Student: Which surface of the target does this nanobody cover?

Tutor: The target is the signal recognition particle 19 kDa protein from Caldisphaera. The binder covers the end of one helix, the loop that follows, and a neighboring stretch running into another helix. The patch mixes lysines, hydrophobic side chains and exposed backbone.

Student: Here are the sequences, numbered sequentially rather than by an antibody scheme.

Target: MPKEDKYIIWPCYIDSAISKNNGRKISKGKAVLKPSIEEIINAAKKLGFNAVVEEKKYPRLWIDQTKRIVIPKVSKKRDLLIKISEEIIKARQKSK

Starting nanobody: QVQLVESGGGLVQPGGSLRLSCVASGFTFEIYAANWFRQAPGKEREFVAGVYKVFNSTYYADSVKGRFTVSRDDAKNTVYLQMNSLKPEDTGVYYCKRYDDAIGDFLWGQGTQVTVSS

The predicted pose of the binder on its target:
Amino acid sequence: MPKEDKYIIWPCYIDSAISKNNGRKISKGKAVLKPSIEEIINAAKKLGFNAVVEEKKYPRLWIDQTKRIVIPKVSKKRDLLIKISEEIIKARQKSK
Amino acid sequence: QVQLVESGGGLVQPGGSLRLSCVASGFTFEIYAANWFRQAPGKEREFVAGVYKVFNSTYYADSVKGRFTVSRDDAKNTVYLQMNSLKPEDTGVYYCKRYDDAIGDFLWGQGTQVTVSS
Repeated sequence: MPKEDKYIIWPCYIDSAISKNNGRKISKGKAVLKPSIEEIINAAKKLGFNAVVEEKKYPRLWIDQTKRIVIPKVSKKRDLLIKISEEIIKARQKSK
Repeated sequence: QVQLVESGGGLVQPGGSLRLSCVASGFTFEIYAANWFRQAPGKEREFVAGVYKVFNSTYYADSVKGRFTVSRDDAKNTVYLQMNSLKPEDTGVYYCKRYDDAIGDFLWGQGTQVTVSS
């Protein structure tokens, strides 16, 4: 039975305001300032991936919300994160 | 109004080939990615293959690797699925799925029936 690998993507992974020690997973120059969950969902969808949102916050995260980003094994996670950041940057430039 | 239209399905014997097409009707936009899914009677819709422009790559479910090839023709706004060495277990309704920038979500086609039977 085929299975797709799943990546969980948090905004801090691509946030240029967050240091690598605090959770950023890509270089600051490739990151985007304070990306929203909605921006990440839209970027992932545009790249062709199902969007899944998972909230895990203490104590307010008792409500289940099971949207996930389903990512096939076509790239490394860091390359995906960089592409998501790039799509957010492009989307922000269009709103100017 | 705006639809993805799959075509190319049919009845074929085991070992045969079919080529599916998925064309956007009513408007055009770049194909950043497209996916093929299939659904056999009484089963959940399952992923078959995907093409991803940004990564210049394709991805296949294990059950179809080496037999199916997904491709895109941006000039014709069309995605293809070449299906070779078909087996009875490939029987089902095949759907294409693409991101639609106008609605901000995925768009699904209506599906095309593929039946592999002797």

Tutor: All structures and outcomes here are computed, and none has been checked by experiment. We compare each variant with the reference, the best design so far, which is initially the starting nanobody.

Student: What does S57E/D105N do, in CDR2 and CDR3?

Tutor: Predicted affinity decreases. In the reference, binder S57 grazes target V74 and binder D105 forms a salt bridge with target K45. The variant has no reliable pose, so its contacts are unknown, but neutral asparagine cannot supply that charge pairing.

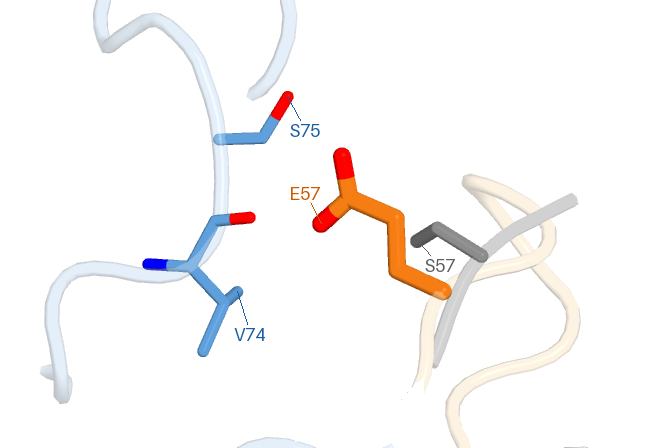
S57E near target V74 and S75, with the old side chain gray, the new one orange and target residues blue. Each close-up shows one of several predicted models, with close polar atoms joined by dashes; the text follows the consensus of the predictions, so the two can differ.

Student: And Y52N/Y99Q?

Tutor: It is predicted to bind much more weakly. Binder Y52, in CDR2, lies against target G48, F49 and V74, while Y99, in CDR3, rests on target K45 and K46. No dependable pose emerges, perhaps because small amides cannot replace those broad rings.

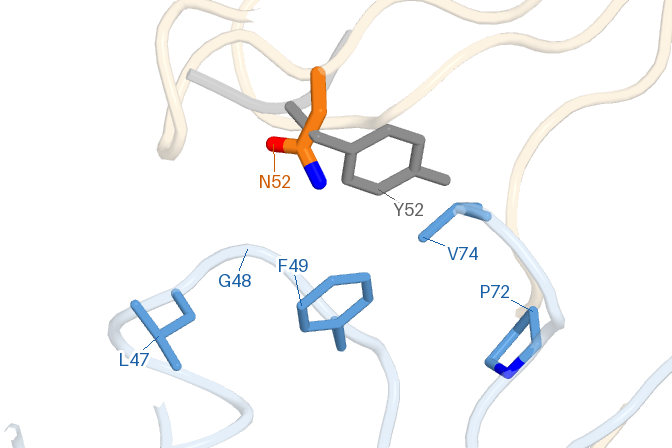
Y52N beside target G48, F49 and V74.

Student: What about A33L in CDR1, together with Y52M?

Tutor: That ranks far worse, with no trustworthy placement. Binder A33 only brushes target L47 and G48. Leucine might crowd that spot, or flexible methionine might substitute poorly for the Y52 ring; the pair doesn't tell us which.

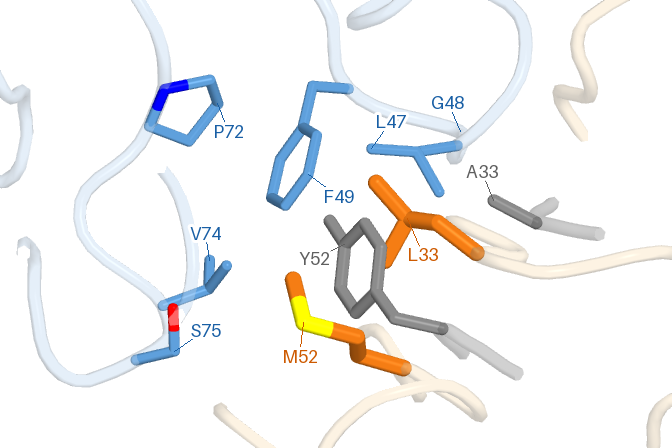
A33L/Y52M with target L47, G48, F49 and V74.

Student: How does Y32K/A102D fare?

Tutor: It ranks about level, so the reference stays. Binder Y32, in CDR1, leans on target K46, which lysine hardly reaches. Position 102 has no lasting contact either way. Binder A33 settles against target G48 while binder Y59 leaves target P72, so gains and losses may cancel.

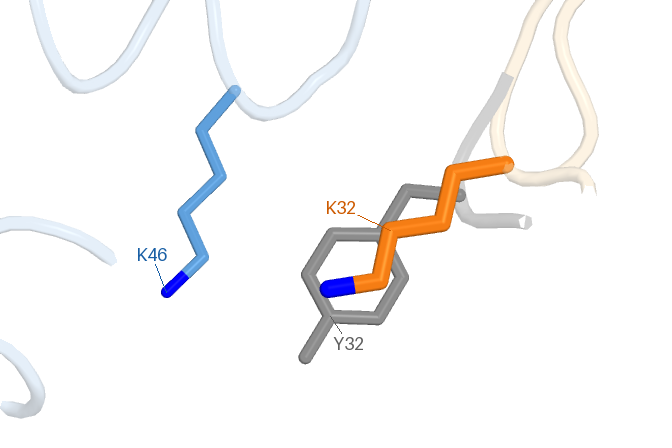
Y32K next to target K46.

Student: What happens with A33G/F106Y?

Tutor: Predicted affinity increases, and this becomes the reference. Binder F106, in CDR3, sits against target K45 and G48. Tyrosine keeps the K45 contact and adds hydrogen bonds to the backbone of target F49 and A51, a natural job for its hydroxyl. Binder N35, F37 and F47 also close in on target N50, though binder Y59 loses target V74. G33 only skims target G48, but may help by making room.

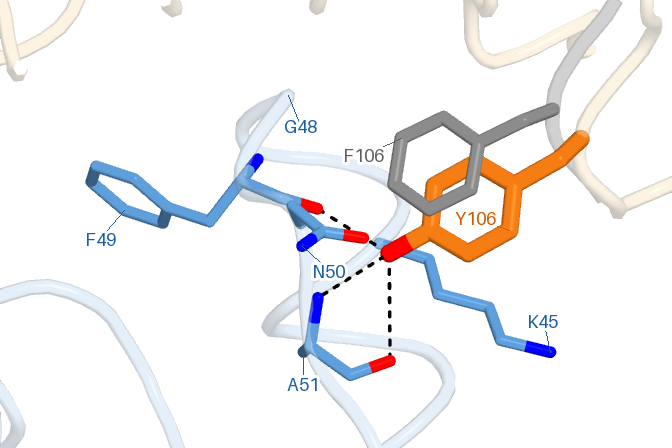
F106Y among target K45, G48, F49, N50 and A51.

Student: Then I103T/Y106F?

Tutor: It is computed to be unfavorable. Binder position 103 makes no stable contact before or after. F106 still meets target K45, but the backbone hydrogen bonds vanish, and binder N35 and F47 lose their packing against target N50. That points toward the hydroxyl, although it isn't the only change.

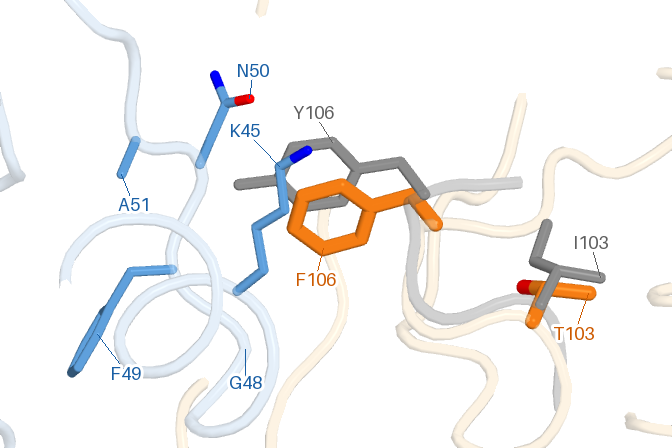
I103T/Y106F with target K45, F49, N50 and A51.

Student: What if Y52N comes with G104S?

Tutor: The pair is predicted to diminish binding. Binder N52 keeps target F49 and hydrogen-bonds to the target's L47 backbone, but gives up the ring's contacts with G48 and V74. Binder S104, in CDR3, just reaches target N42. Binder S57 and Y59 engage target V74, while binder N35 loses its hydrogen bond to target G48. The new contacts apparently don't repay the losses.

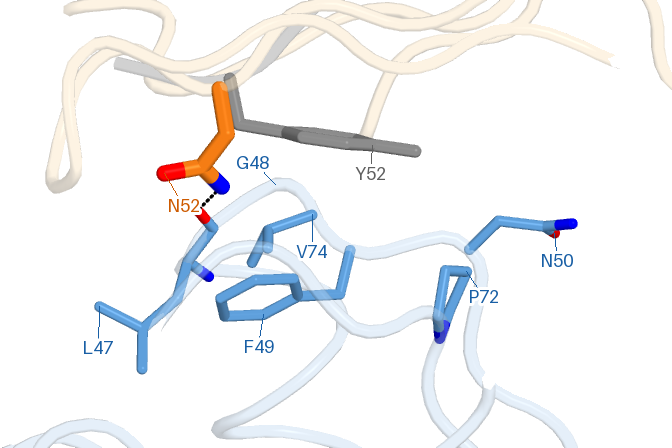
Y52N near target L47, G48, F49 and V74.

Student: And Y32D/Y52S?

Tutor: This ranks worse. Binder position 32 stays marginal to target K46, L47 and G48. Serine at 52 retains only a faint touch on target F49, and binder V54 loses its packing there too. Serine is probably too small to cover this hydrophobic spot.

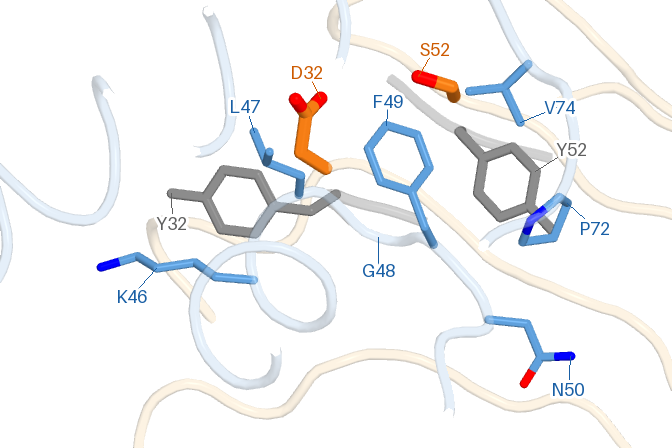
Y32D/Y52S with target K46, L47, G48, F49 and V74.

Student: How about Y59H/D105Q?

Tutor: Predicted affinity decreases. Binder Y59, in CDR2, rests on target D5 and P72 and hydrogen-bonds to the D5 backbone. Histidine hydrogen-bonds to D5 but loses the packing. Binder Q105 abandons the salt bridge with target K45. Either loss could outweigh the contact that binder D101 gains with target K46.

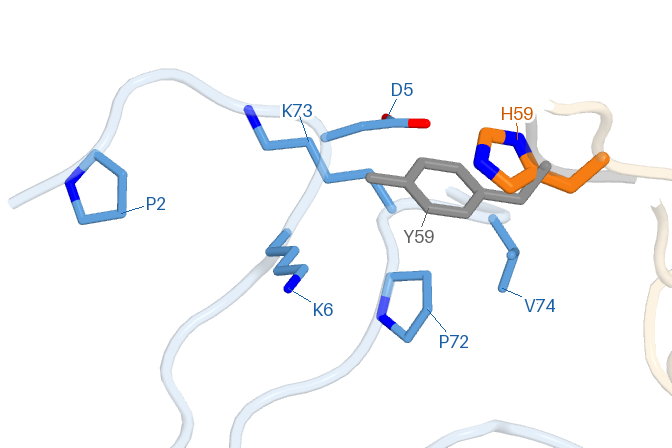
Y59H beside target D5, P72 and V74.

Student: What comes of Y32F/V54I/K97E?

Tutor: It is predicted to bind more weakly. Binder F32 now lies against target L47, I54 keeps valine's contacts with target L47, F49 and K83, and E97 hydrogen-bonds to target N50 as lysine does. Binder F47 slips off N50, but the contacts explain little. The charge reversal near target N50 is one suspect.

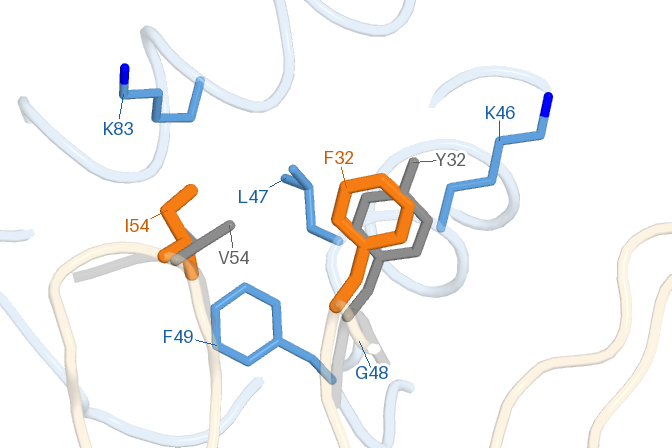
Y32F/V54I with target K46, L47, F49 and K83.

Student: And Y32K/F55L/N56D?

Tutor: These edits are predicted to boost binding, and all carry into the new reference. Binder L55, in CDR2, meets the same target residues as phenylalanine: S75, D79, L80 and K83. K32 stays peripheral and D56 has no persistent contact. Binder F47 gains target P72 and Y106 gains packing on target F49, while binder Y59 loses its hydrogen bond to target D5. Leucine may let the binder seat better, but no edit earns the credit alone.

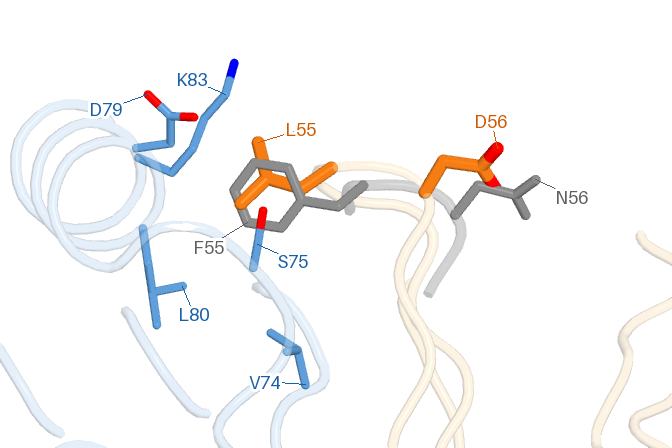
F55L/N56D near target S75, D79, L80 and K83.

Student: What does L55M/Y106F do?

Tutor: Predicted affinity decreases sharply. Binder M55 keeps target S75, D79 and L80 but misses K83. Binder F106 cannot hydrogen-bond to the backbone of target F49 and A51, and packing around target N50 thins. Both edits may contribute.

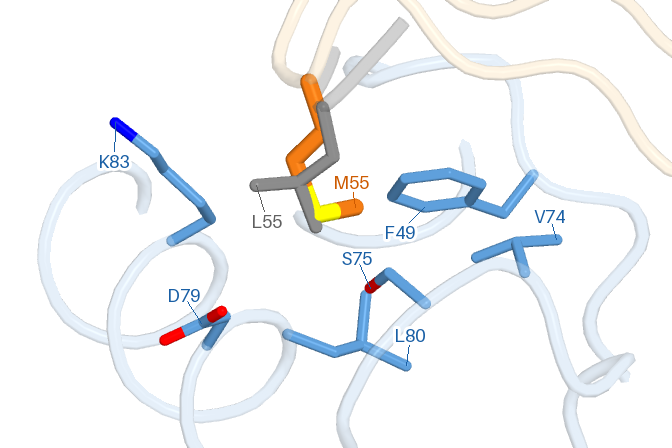
L55M beside target S75, D79, L80 and K83.

Student: And K32Y/D105G/Y106F?

Tutor: It ranks far worse, and no pose is credible. Binder K32 has little contact to lose, but the other edits remove the charge that pairs with target K45 and the hydroxyl suited to the target's loop backbone. Losing those neighboring anchors plausibly unsettles CDR3.

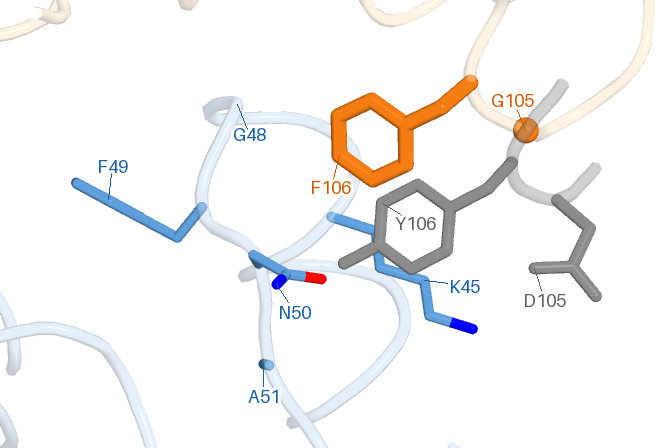
D105G/Y106F with target K45, F49 and A51.

Student: What about S57N/D101Y?

Tutor: That is computed to be strongly unfavorable. Binder position 57 still contacts target V74, and 101, in CDR3, still only grazes target K46. Binder Y59 gains contacts with target D5, K73 and V74, while binder F47 leaves target N50 and P72. The binder may shift, but the contacts don't account for so large a drop.

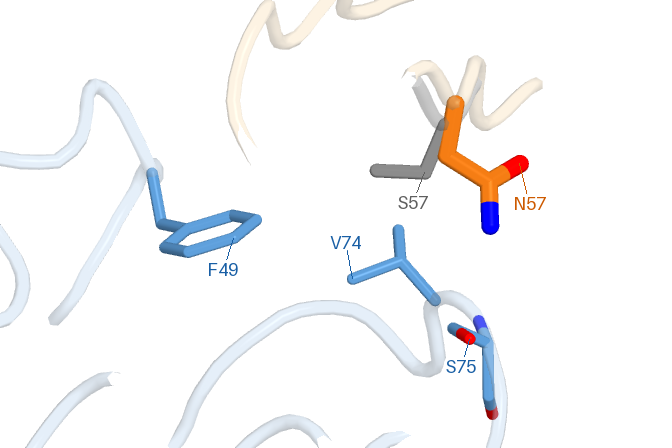
S57N near target F49, V74 and S75.

Student: How does Y99E/Y106N turn out?

Tutor: It is predicted to bind far more weakly, with no convincing pose. Binder Y99 covers target K45 and K46, and binder Y106 packs against target K45 and F49. Glutamate might seem suited to lysines, but their long hydrocarbon stems also offer surface for rings, and this variant removes both of those rings.

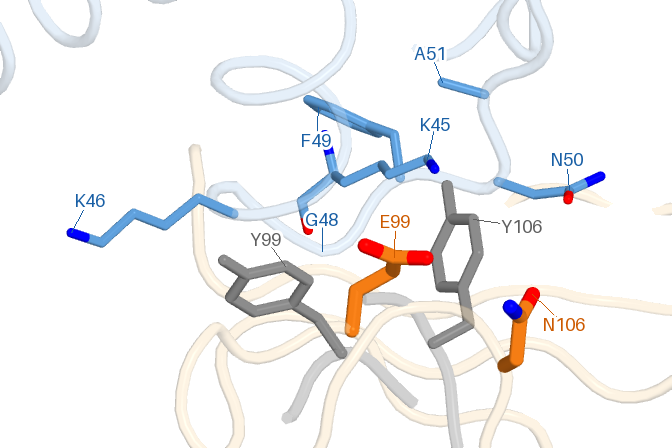
Y99E/Y106N, laid onto the reference's pose, with target K45, K46, F49 and A51.

Student: And F29S/S57A?

Tutor: It is predicted to bind more tightly and becomes the reference. Binder position 29, in CDR1, has no steady contact either way, and A57 meets target V74 just as serine does. A methyl group may suit valine better, or S29 may alter its own loop; the unchanged contacts can't settle it.

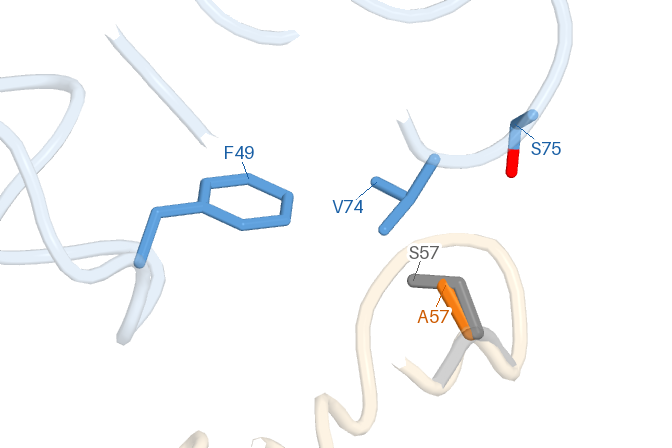
S57A beside target F49, V74 and S75.

Student: What happens with L55W/Y106F?

Tutor: It greatly diminishes predicted binding. Binder W55 reaches the same target residues as leucine, so its bulk adds no new partner. F106 again lacks the hydrogen bonds to target F49 and A51, binder N35 loses target N50, and binder F47 loses target P72. The missing hydroxyl is a likely cause, though tryptophan may add strain.

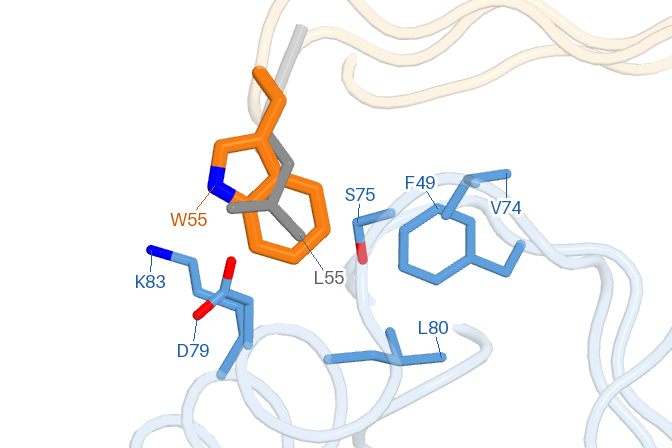
L55W among target S75, D79, L80 and K83.

Student: Which design is best overall?

Tutor: The one carrying F29S/Y32K/A33G/F55L/N56D/S57A/F106Y. It ranks far better than the start, and its predicted interface is moderately confident.

Final nanobody: QVQLVESGGGLVQPGGSLRLSCVASGFTSEIKGANWFRQAPGKEREFVAGVYKVLDATYYADSVKGRFTVSRDDAKNTVYLQMNSLKPEDTGVYYCKRYDDAIGDYLWGQGTQVTVSS

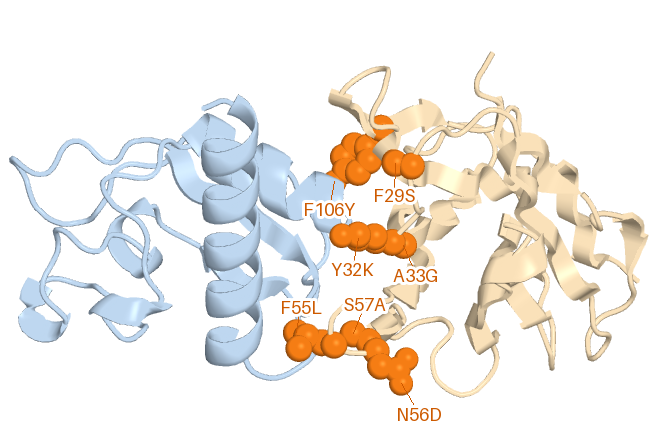
The final complex, target pale blue and binder pale orange, with side chains that differ from the start as orange spheres.

Student: So what does this target want from a binder?

Tutor: The predictions favor polar partners for the target's G48 to A51 loop. Binder Y106 hydrogen-bonds to its backbone, N35 and K97 add further hydrogen bonds, and framework F37 and F47 pack against target N50. For target K45 and K46, they favor an acid at binder 105 and a ring at 99.

On the hydrophobic side, they favor binder Y52 over target G48 and F49, V54 against target L47, F49 and K83, and a medium-sized leucine at 55 against target L80 and its neighbors. A small residue at binder 57 suits target V74, and Y59 covers target D5 and P72. Binder position 32 seems more tolerant.

They argue against removing the Y106 hydroxyl, neutralizing D105, or replacing Y52 or Y99 with smaller, nonaromatic side chains. Every variant with one of those edits ranks worse, though each also carries other edits, so these lessons are inferences from recurring patterns.